Student: The target is a DUF1876 domain-containing protein from Betaproteobacteria: MTMKRWNVRVVRNGHAVHLGQVAESSETLARCAALSRYGLSEDEAEETQQDPVDPRGPAIYPDEAFDVSPAT

The starting design is an 82-residue minibinder: SPESAEELKKRIVAKLDRYAERLAKLPDSPEARRLARQFEMIKKFILSMLRKAEDPSELEMLLEFLERVTEPKIRKFEEIYQ

The two are predicted to dock like this:
């Protein structure tokens, strides 16, 4: 399988926020890798004292939509 | 001979359950909690995919991901907390 790089982005406050990149051979695996690296629970978000409307740091929250797309 | 999709799904579910059990044994720490939460998000995504998945090669790639990415992350924490 040929490894590719994938941009990981979330939409917040009407803007795409780039969280980082992951290296995987497919979109399905890239989504798994994104969750493995950037996933965060509700409890962890509150523990870090992030603004509920504008969370800090590169994270994907539970049930938050995110996008992975090939990097060019 | 190639495994069927149903056989592969059973292996994936079993592996996810085993990882959850191993994570539950780690001493409580912010880092271990983060790993466990990240794993649970992956598990939820994979389980949702298994309901619709029919392609054995896609399922084999998921097993490979778990062995290559998830297993070493858990093992690293297990080694720290001996």
């Amino acid at each position: 399988m040929t490894m590719k790089r994938w941009n990981v982005r979330v939409v917040r406050n009407g803007h795409a926020v780039h969280l980082g990149q992951v290296a995987e051979s497919s979109e399905t695996l890239a989504r798994c890798a994104a969750l493995s690296r950037y996933g965060l629970s509700e409890d962890e978000a509150e523990e870090t004292q992030q603004d509920p409307v504008d969370p800090r740091g590169p994270a994907i929250y539970p049930d938050e939509a995110f996008d992975v797309s090939p990097a060019t | 001979s190639p495994e069927s999709a149903e056989e592969l799904k059973k292996r994936i579910v079993a592996k996810l359950d085993r990882y959850a059990e191993r994570l539950a044994k780690l001493p409580d720490s912010p880092e271990a909690r983060r790993l466990a939460r990240q794993f649970e998000m992956i598990k939820k995504f994979i389980l949702s995919m298994l309901r619709k998945a029919e392609d054995p090669s896609e399922l084999e790639m998921l097993l490979e991901f778990l062995e290559r990415v998830t297993e070493p992350k858990i093992r690293k924490f297990e080694e720290i907390y001996q």

Where do they meet?

Tutor: The binder's second and third helices lie against the target's helix from Thr28 to Tyr38, the following loop, and outlying acids such as Glu24, Glu44 and Asp63. All structures and binding effects here are computed, not measured. Each step modifies the best design so far, called the reference.

Student: Binder Gln38 hydrogen-bonds to the target's backbone, and Met41 rests against target Gly39, Leu40 and Ile60. Would you expect Gln38 to Leu with Met41 to Val to help?

Tutor: No, the pair should hinder engagement. Leucine still touches target Gly39 but makes no hydrogen bonds, and the shorter valine has no lasting contact. Either loss could be responsible.

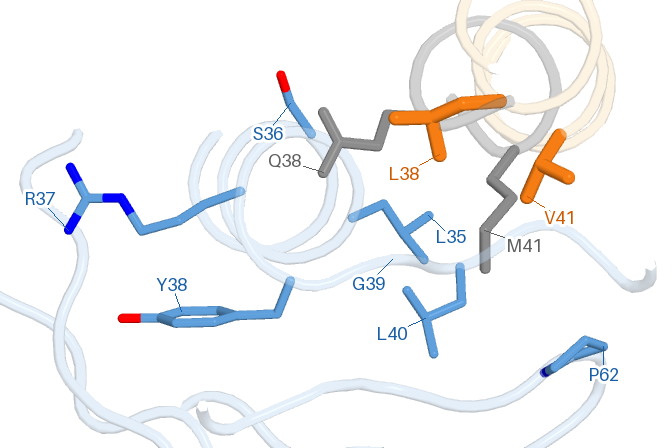
Gln38 to Leu and Met41 to Val near target Gly39 and Leu40, with old side chains gray, new ones orange and target residues blue. Here and below, any dashes link polar atoms that lie close in one sampled model; only those that persist from model to model count as bonds in the text.

Student: Binder Met61 contacts target Met1 and Leu29. What is your verdict on Met61 to Gly?

Tutor: Favourable: predicted binding goes up, and this becomes the reference. Glycine only grazes target Leu29, so the contacts don't explain the gain.

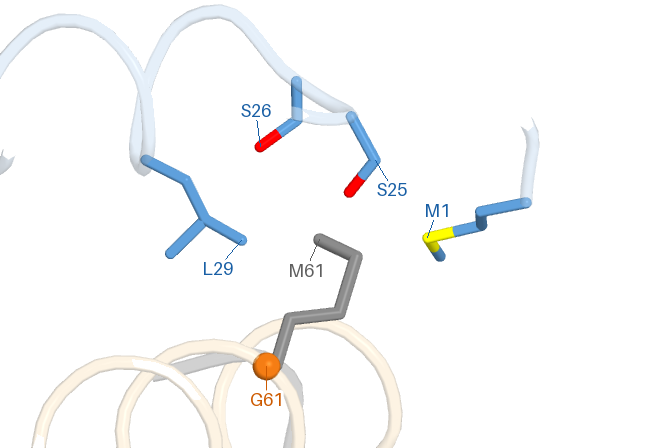
Met61 to Gly near target Met1 and Leu29.

Student: Binder Ile42 sits against target Leu35 and Ser36. Does Ile42 to Gly make the binder stick better?

Tutor: No, modelled binding worsens. Only a faint contact with target Leu35 remains. Removing the side chain probably leaves a gap and may loosen the binder's helix.

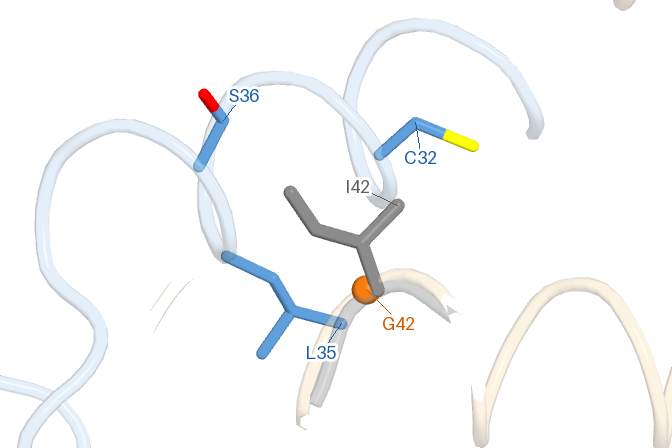
Ile42 to Gly near target Leu35 and Ser36.

Student: Binder Gln38 bonds to the backbone of target Ser36 and Gly39, while Phe65 covers target Glu24, Cys32 and Ala33. Gln38 to Tyr with Phe65 to Tyr: good idea or bad?

Tutor: Bad: predicted binding drops sharply. No reliable bound arrangement emerges, so contacts cannot tell us which tyrosine is responsible.

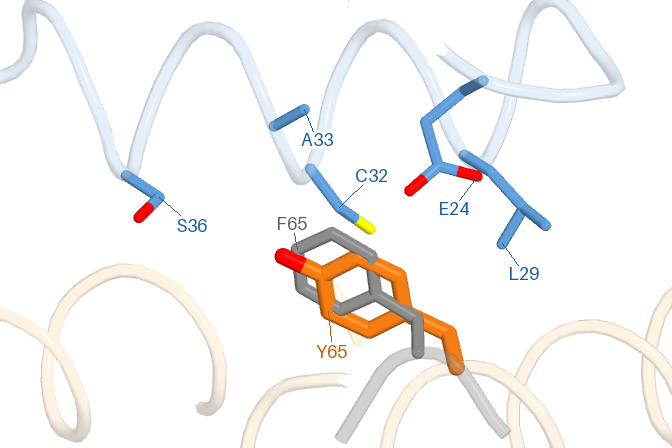
Phe65 to Tyr near target Glu24, Cys32 and Ala33.

Student: Binder Phe45 lies across target Thr28, Arg31, Cys32 and Leu35. Should Phe45 to Tyr help?

Tutor: No, computed engagement seems unaffected. The ring leaves target Thr28 but keeps the other contacts, which apparently suffices here. The reference keeps phenylalanine.

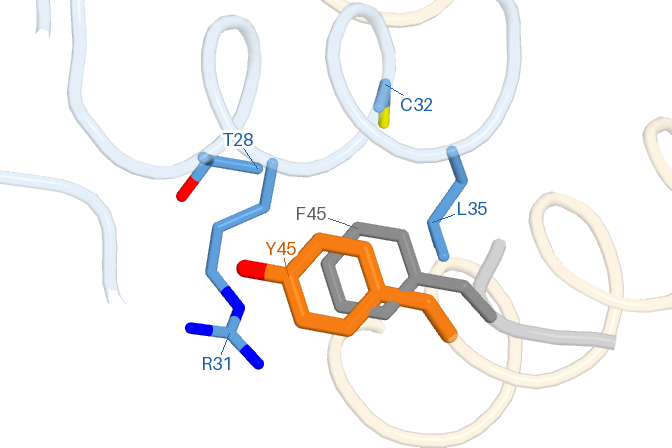
Phe45 to Tyr near target Thr28, Arg31, Cys32 and Leu35.

Student: Binder Arg68 forms a salt bridge with target Glu24. How would you judge Arg68 to His?

Tutor: Very unfavourable: expected binding falls steeply. The bridge disappears, and binder Phe65 also loses target Glu24. Histidine is probably too short and too rarely charged to replace arginine.

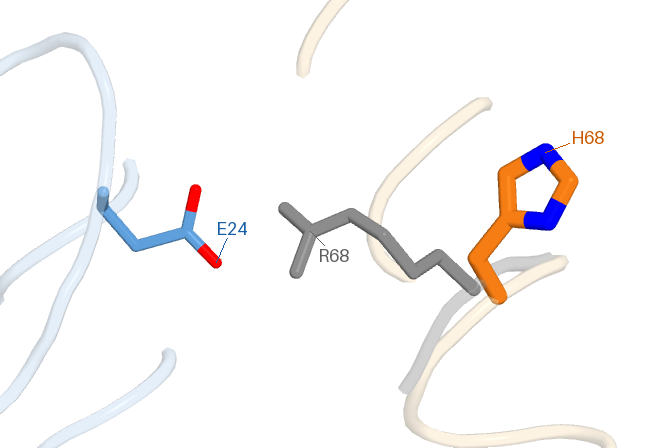
Arg68 to His near target Glu24.

Student: Binder Ile42 touches target Leu35 and Ser36, whereas binder Ser57 has no regular partner. Does Ile42 to Gly with Ser57 to Glu improve the hold?

Tutor: No, predicted binding weakens. The glutamate finds no partner either, and glycine hardly reaches target Leu35. Since that glycine hurts alone, it is the likely cause.

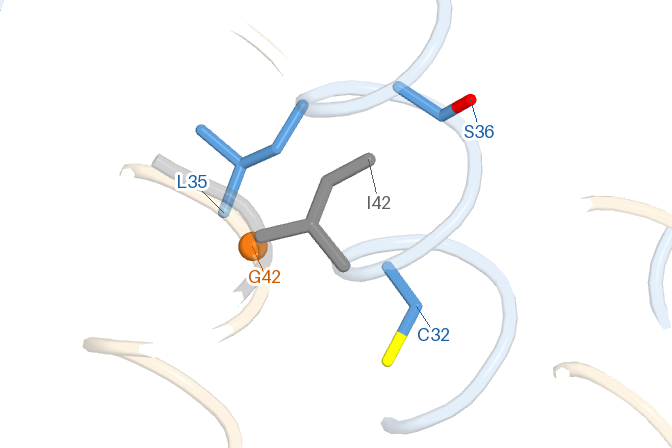
Ile42 to Gly near target Cys32, Leu35 and Ser36.

Student: Binder Arg34 leans on target Glu44, and Glu58 hydrogen-bonds to target Thr28. Is Arg34 to Gly with Glu58 to Asp a good move or a bad one?

Tutor: Neither: modelled binding holds steady, and the reference stays. Glycine just brushes target Ser41 and Glu44, and aspartate loses the hydrogen bond, suggesting both original contacts are dispensable.

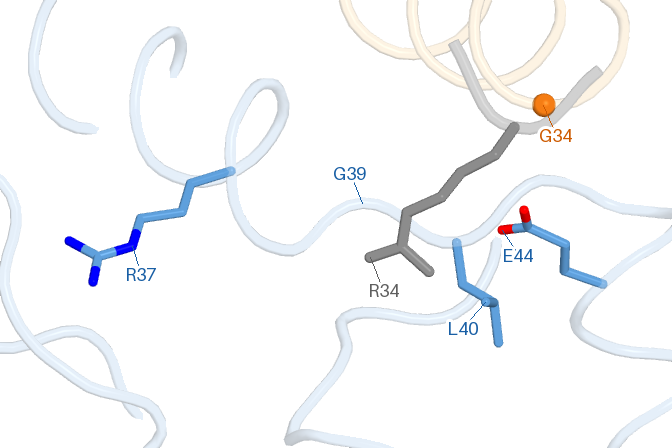
Arg34 to Gly near target Leu40 and Glu44.

Student: Binder Gln38 has its bonds to the target's backbone, and Lys44 pairs with target Asp63. Would Gln38 to Leu with Lys44 to Tyr help?

Tutor: No, it should hinder engagement severely. Leucine merely rests on target Gly39, tyrosine makes no stable contact, and binder Phe45 leaves target Thr28. Losing hydrogen bonds and a salt bridge together plausibly explains the drop.

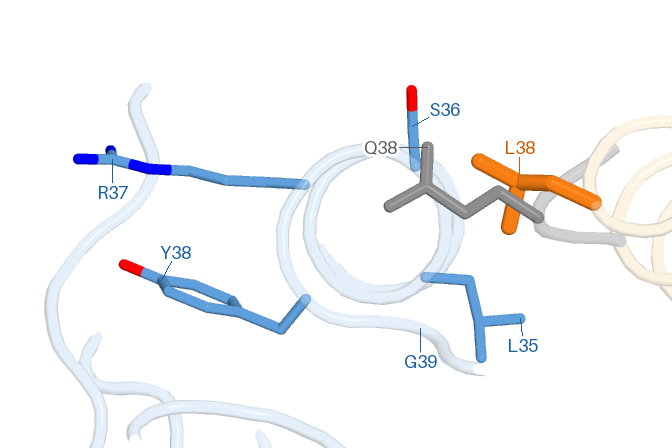
Gln38 to Leu near target Ser36 and Gly39.

Student: Binder Gln38 and Ile42 both meet target Ser36, through a backbone bond and packing respectively. Your verdict on Gln38 to His with Ile42 to Val?

Tutor: Favourable: computed binding rises, and both enter the reference. Histidine keeps the backbone bonds and adds a hydrogen bond to target Glu44, while valine touches target Ser36. The binder shifts, bringing its Arg34 to target Glu47 and its Phe45 to target Phe66, but losing the bridge to target Asp63. The new fit may explain the gain, though neither substitution is isolated.

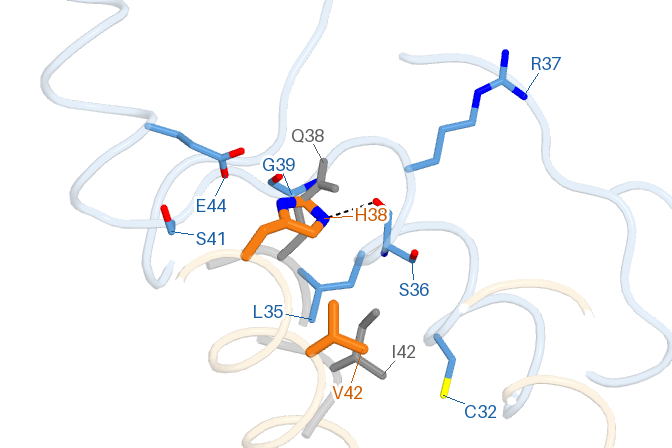
Gln38 to His and Ile42 to Val near target Ser36, Gly39 and Glu44.

Student: Binder Phe45 now contacts target Arg31, Cys32, Leu35 and Phe66. Does Phe45 to Tyr make this version stick better?

Tutor: No, predicted binding is much worse. Tyrosine gains a hydrogen bond to target Arg31 but loses target Phe66. Perhaps this shifted arrangement accommodates the hydroxyl less well than the earlier one.

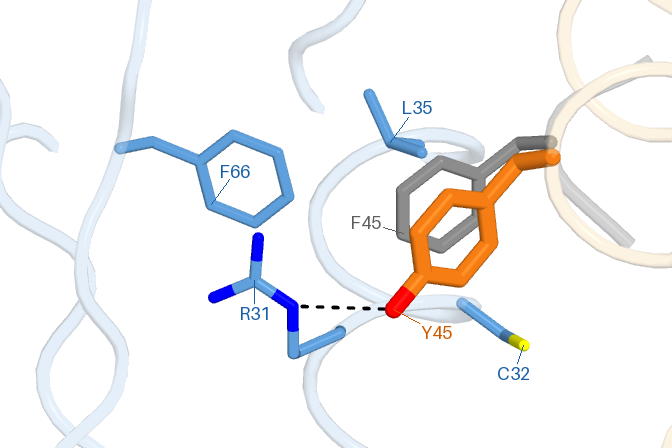
Phe45 to Tyr near target Arg31 and Phe66.

Student: Binder Arg37 pairs with target Asp43, and His38 bonds to the target's backbone and Glu44. Arg37 to Thr with His38 to Gln: good idea or bad?

Tutor: Good: expected affinity rises, giving a new reference. Threonine nestles against target Leu40, Ser41 and Glu44, hydrogen-bonding to the last. Glutamine bonds to the backbone of target Ser36, Arg37 and Gly39. Together they probably fit this loop region more closely.

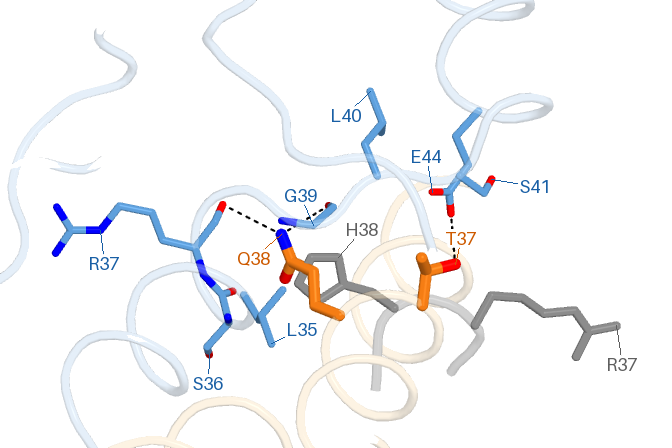
Arg37 to Thr and His38 to Gln near target Ser36, Gly39 and Glu44.

Student: Given those backbone bonds from binder Gln38, would you expect Gln38 to Glu to help?

Tutor: No, it should greatly hinder engagement. Glutamate only skims target Leu35, Ser36, Arg37 and Gly39. It resembles glutamine in shape but cannot donate hydrogen bonds to backbone carbonyls, so this position appears to need a donor.

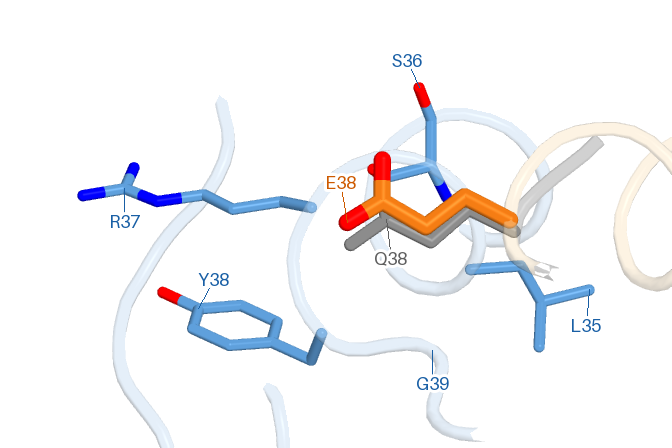
Gln38 to Glu near target Ser36, Arg37 and Gly39.

Student: Binder Glu58 bonds to target Thr28, and Lys73 to the backbone and side chain of target Ser36. What verdict for Glu58 to Ser with Lys73 to Thr?

Tutor: Strongly unfavourable: modelled binding plunges. Neither new residue keeps a contact, and the bridge to target Asp63 goes too. An earlier step tolerates losing the bond to target Thr28, so the lysine is the likelier cause.

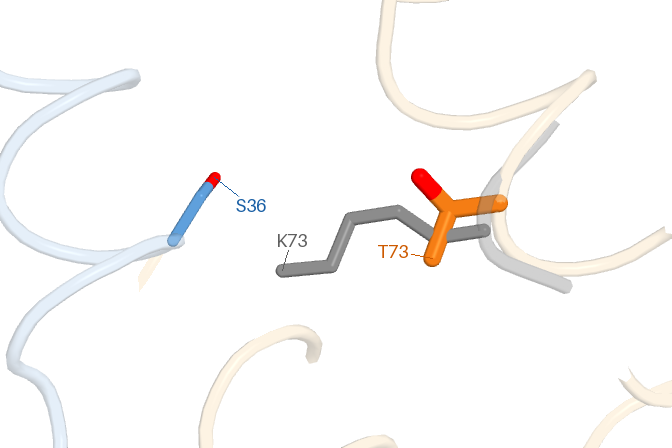
Lys73 to Thr near target Ser36.

Student: Binder Glu58 retains that bond in the reference, and Gly61 scarcely meets target Leu29. Does Glu58 to Leu with Gly61 to Ile tighten binding?

Tutor: No, predicted binding stays roughly level, and neither is kept. Leucine contacts target Thr28 and isoleucine target Leu29, but extra packing here seems to bring no net benefit.

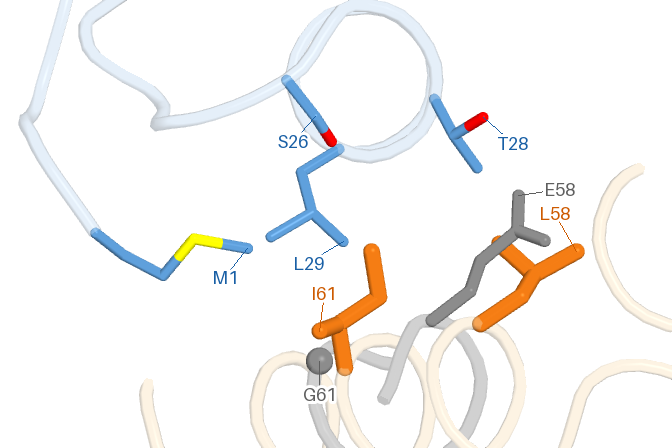
Glu58 to Leu and Gly61 to Ile near target Thr28 and Leu29.

Student: Binder Met41 reaches among target Leu35, Gly39, Ile60, Tyr61 and Pro62. Met41 to Leu: good or bad?

Tutor: Bad: computed binding drops. Leucine loses target Ile60 and Tyr61, probably because its branched side chain cannot reach as far as flexible methionine.

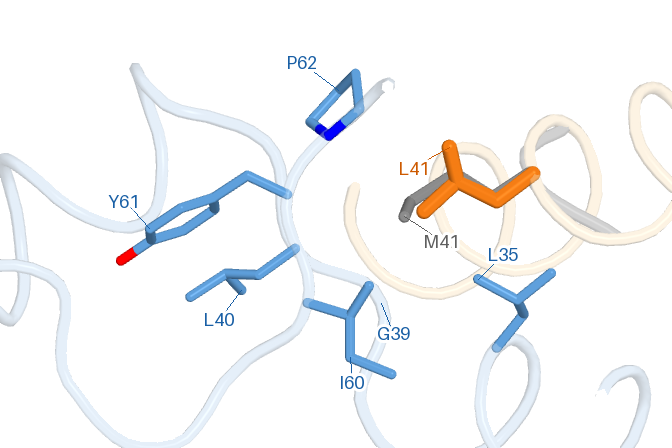
Met41 to Leu near target Ile60, Tyr61 and Pro62.

Student: Binder Phe45 is back on target Thr28, Arg31, Cys32 and Leu35. Would Phe45 to Tyr help now?

Tutor: No, predicted engagement is about the same, so phenylalanine stays. Tyrosine preserves those contacts, suggesting that tolerance of the hydroxyl depends on how the binder sits.

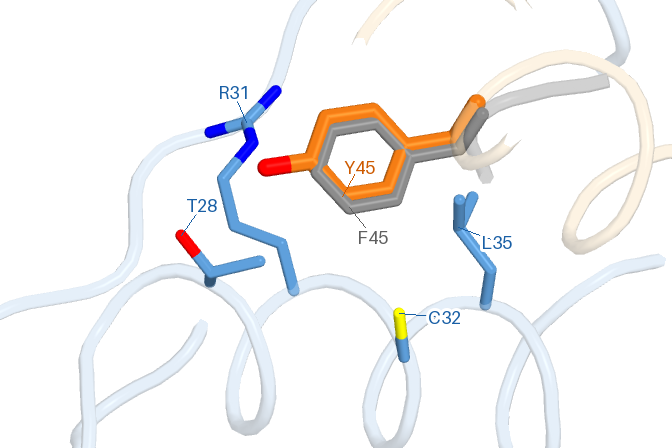
Phe45 to Tyr near target Thr28, Arg31, Cys32 and Leu35.

Student: Which design is best overall?

Tutor: The one carrying Arg37 to Thr, Ile42 to Val and Met61 to Gly, with Gln38 restored. Its interface is confidently modelled, and it is predicted to bind far better than the start: SPESAEELKKRIVAKLDRYAERLAKLPDSPEARRLATQFEMVKKFILSMLRKAEDPSELEGLLEFLERVTEPKIRKFEEIYQ

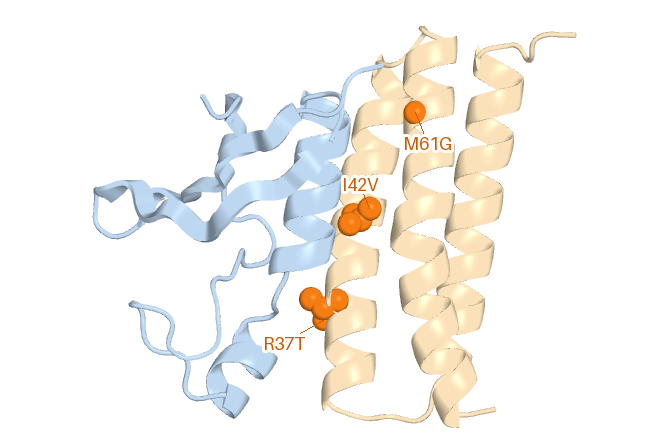
The final complex, with the target pale blue, the binder pale orange and side chains differing from the start as orange spheres.

Student: What does this target want from a binder?

Tutor: The predictions favour a hydrogen-bond donor at binder position 38, facing the target's backbone around Ser36 to Gly39, with glutamine beside Thr37 the best combination tried. They also favour nonpolar packing: a long methionine at 41, valine or isoleucine at 42, and phenylalanine at 45, where tyrosine is at best neutral.

Around that core, they favour positive Arg68 opposite target Glu24, and probably Lys73 at target Ser36. Binder Lys44 and Phe65 look worth keeping, though neither is changed alone, while positions 34, 58 and 61 seem more forgiving. The choices to avoid in the binder are glutamate and probably leucine at 38, shorter branched residues at 41, glycine at 42 and histidine at 68.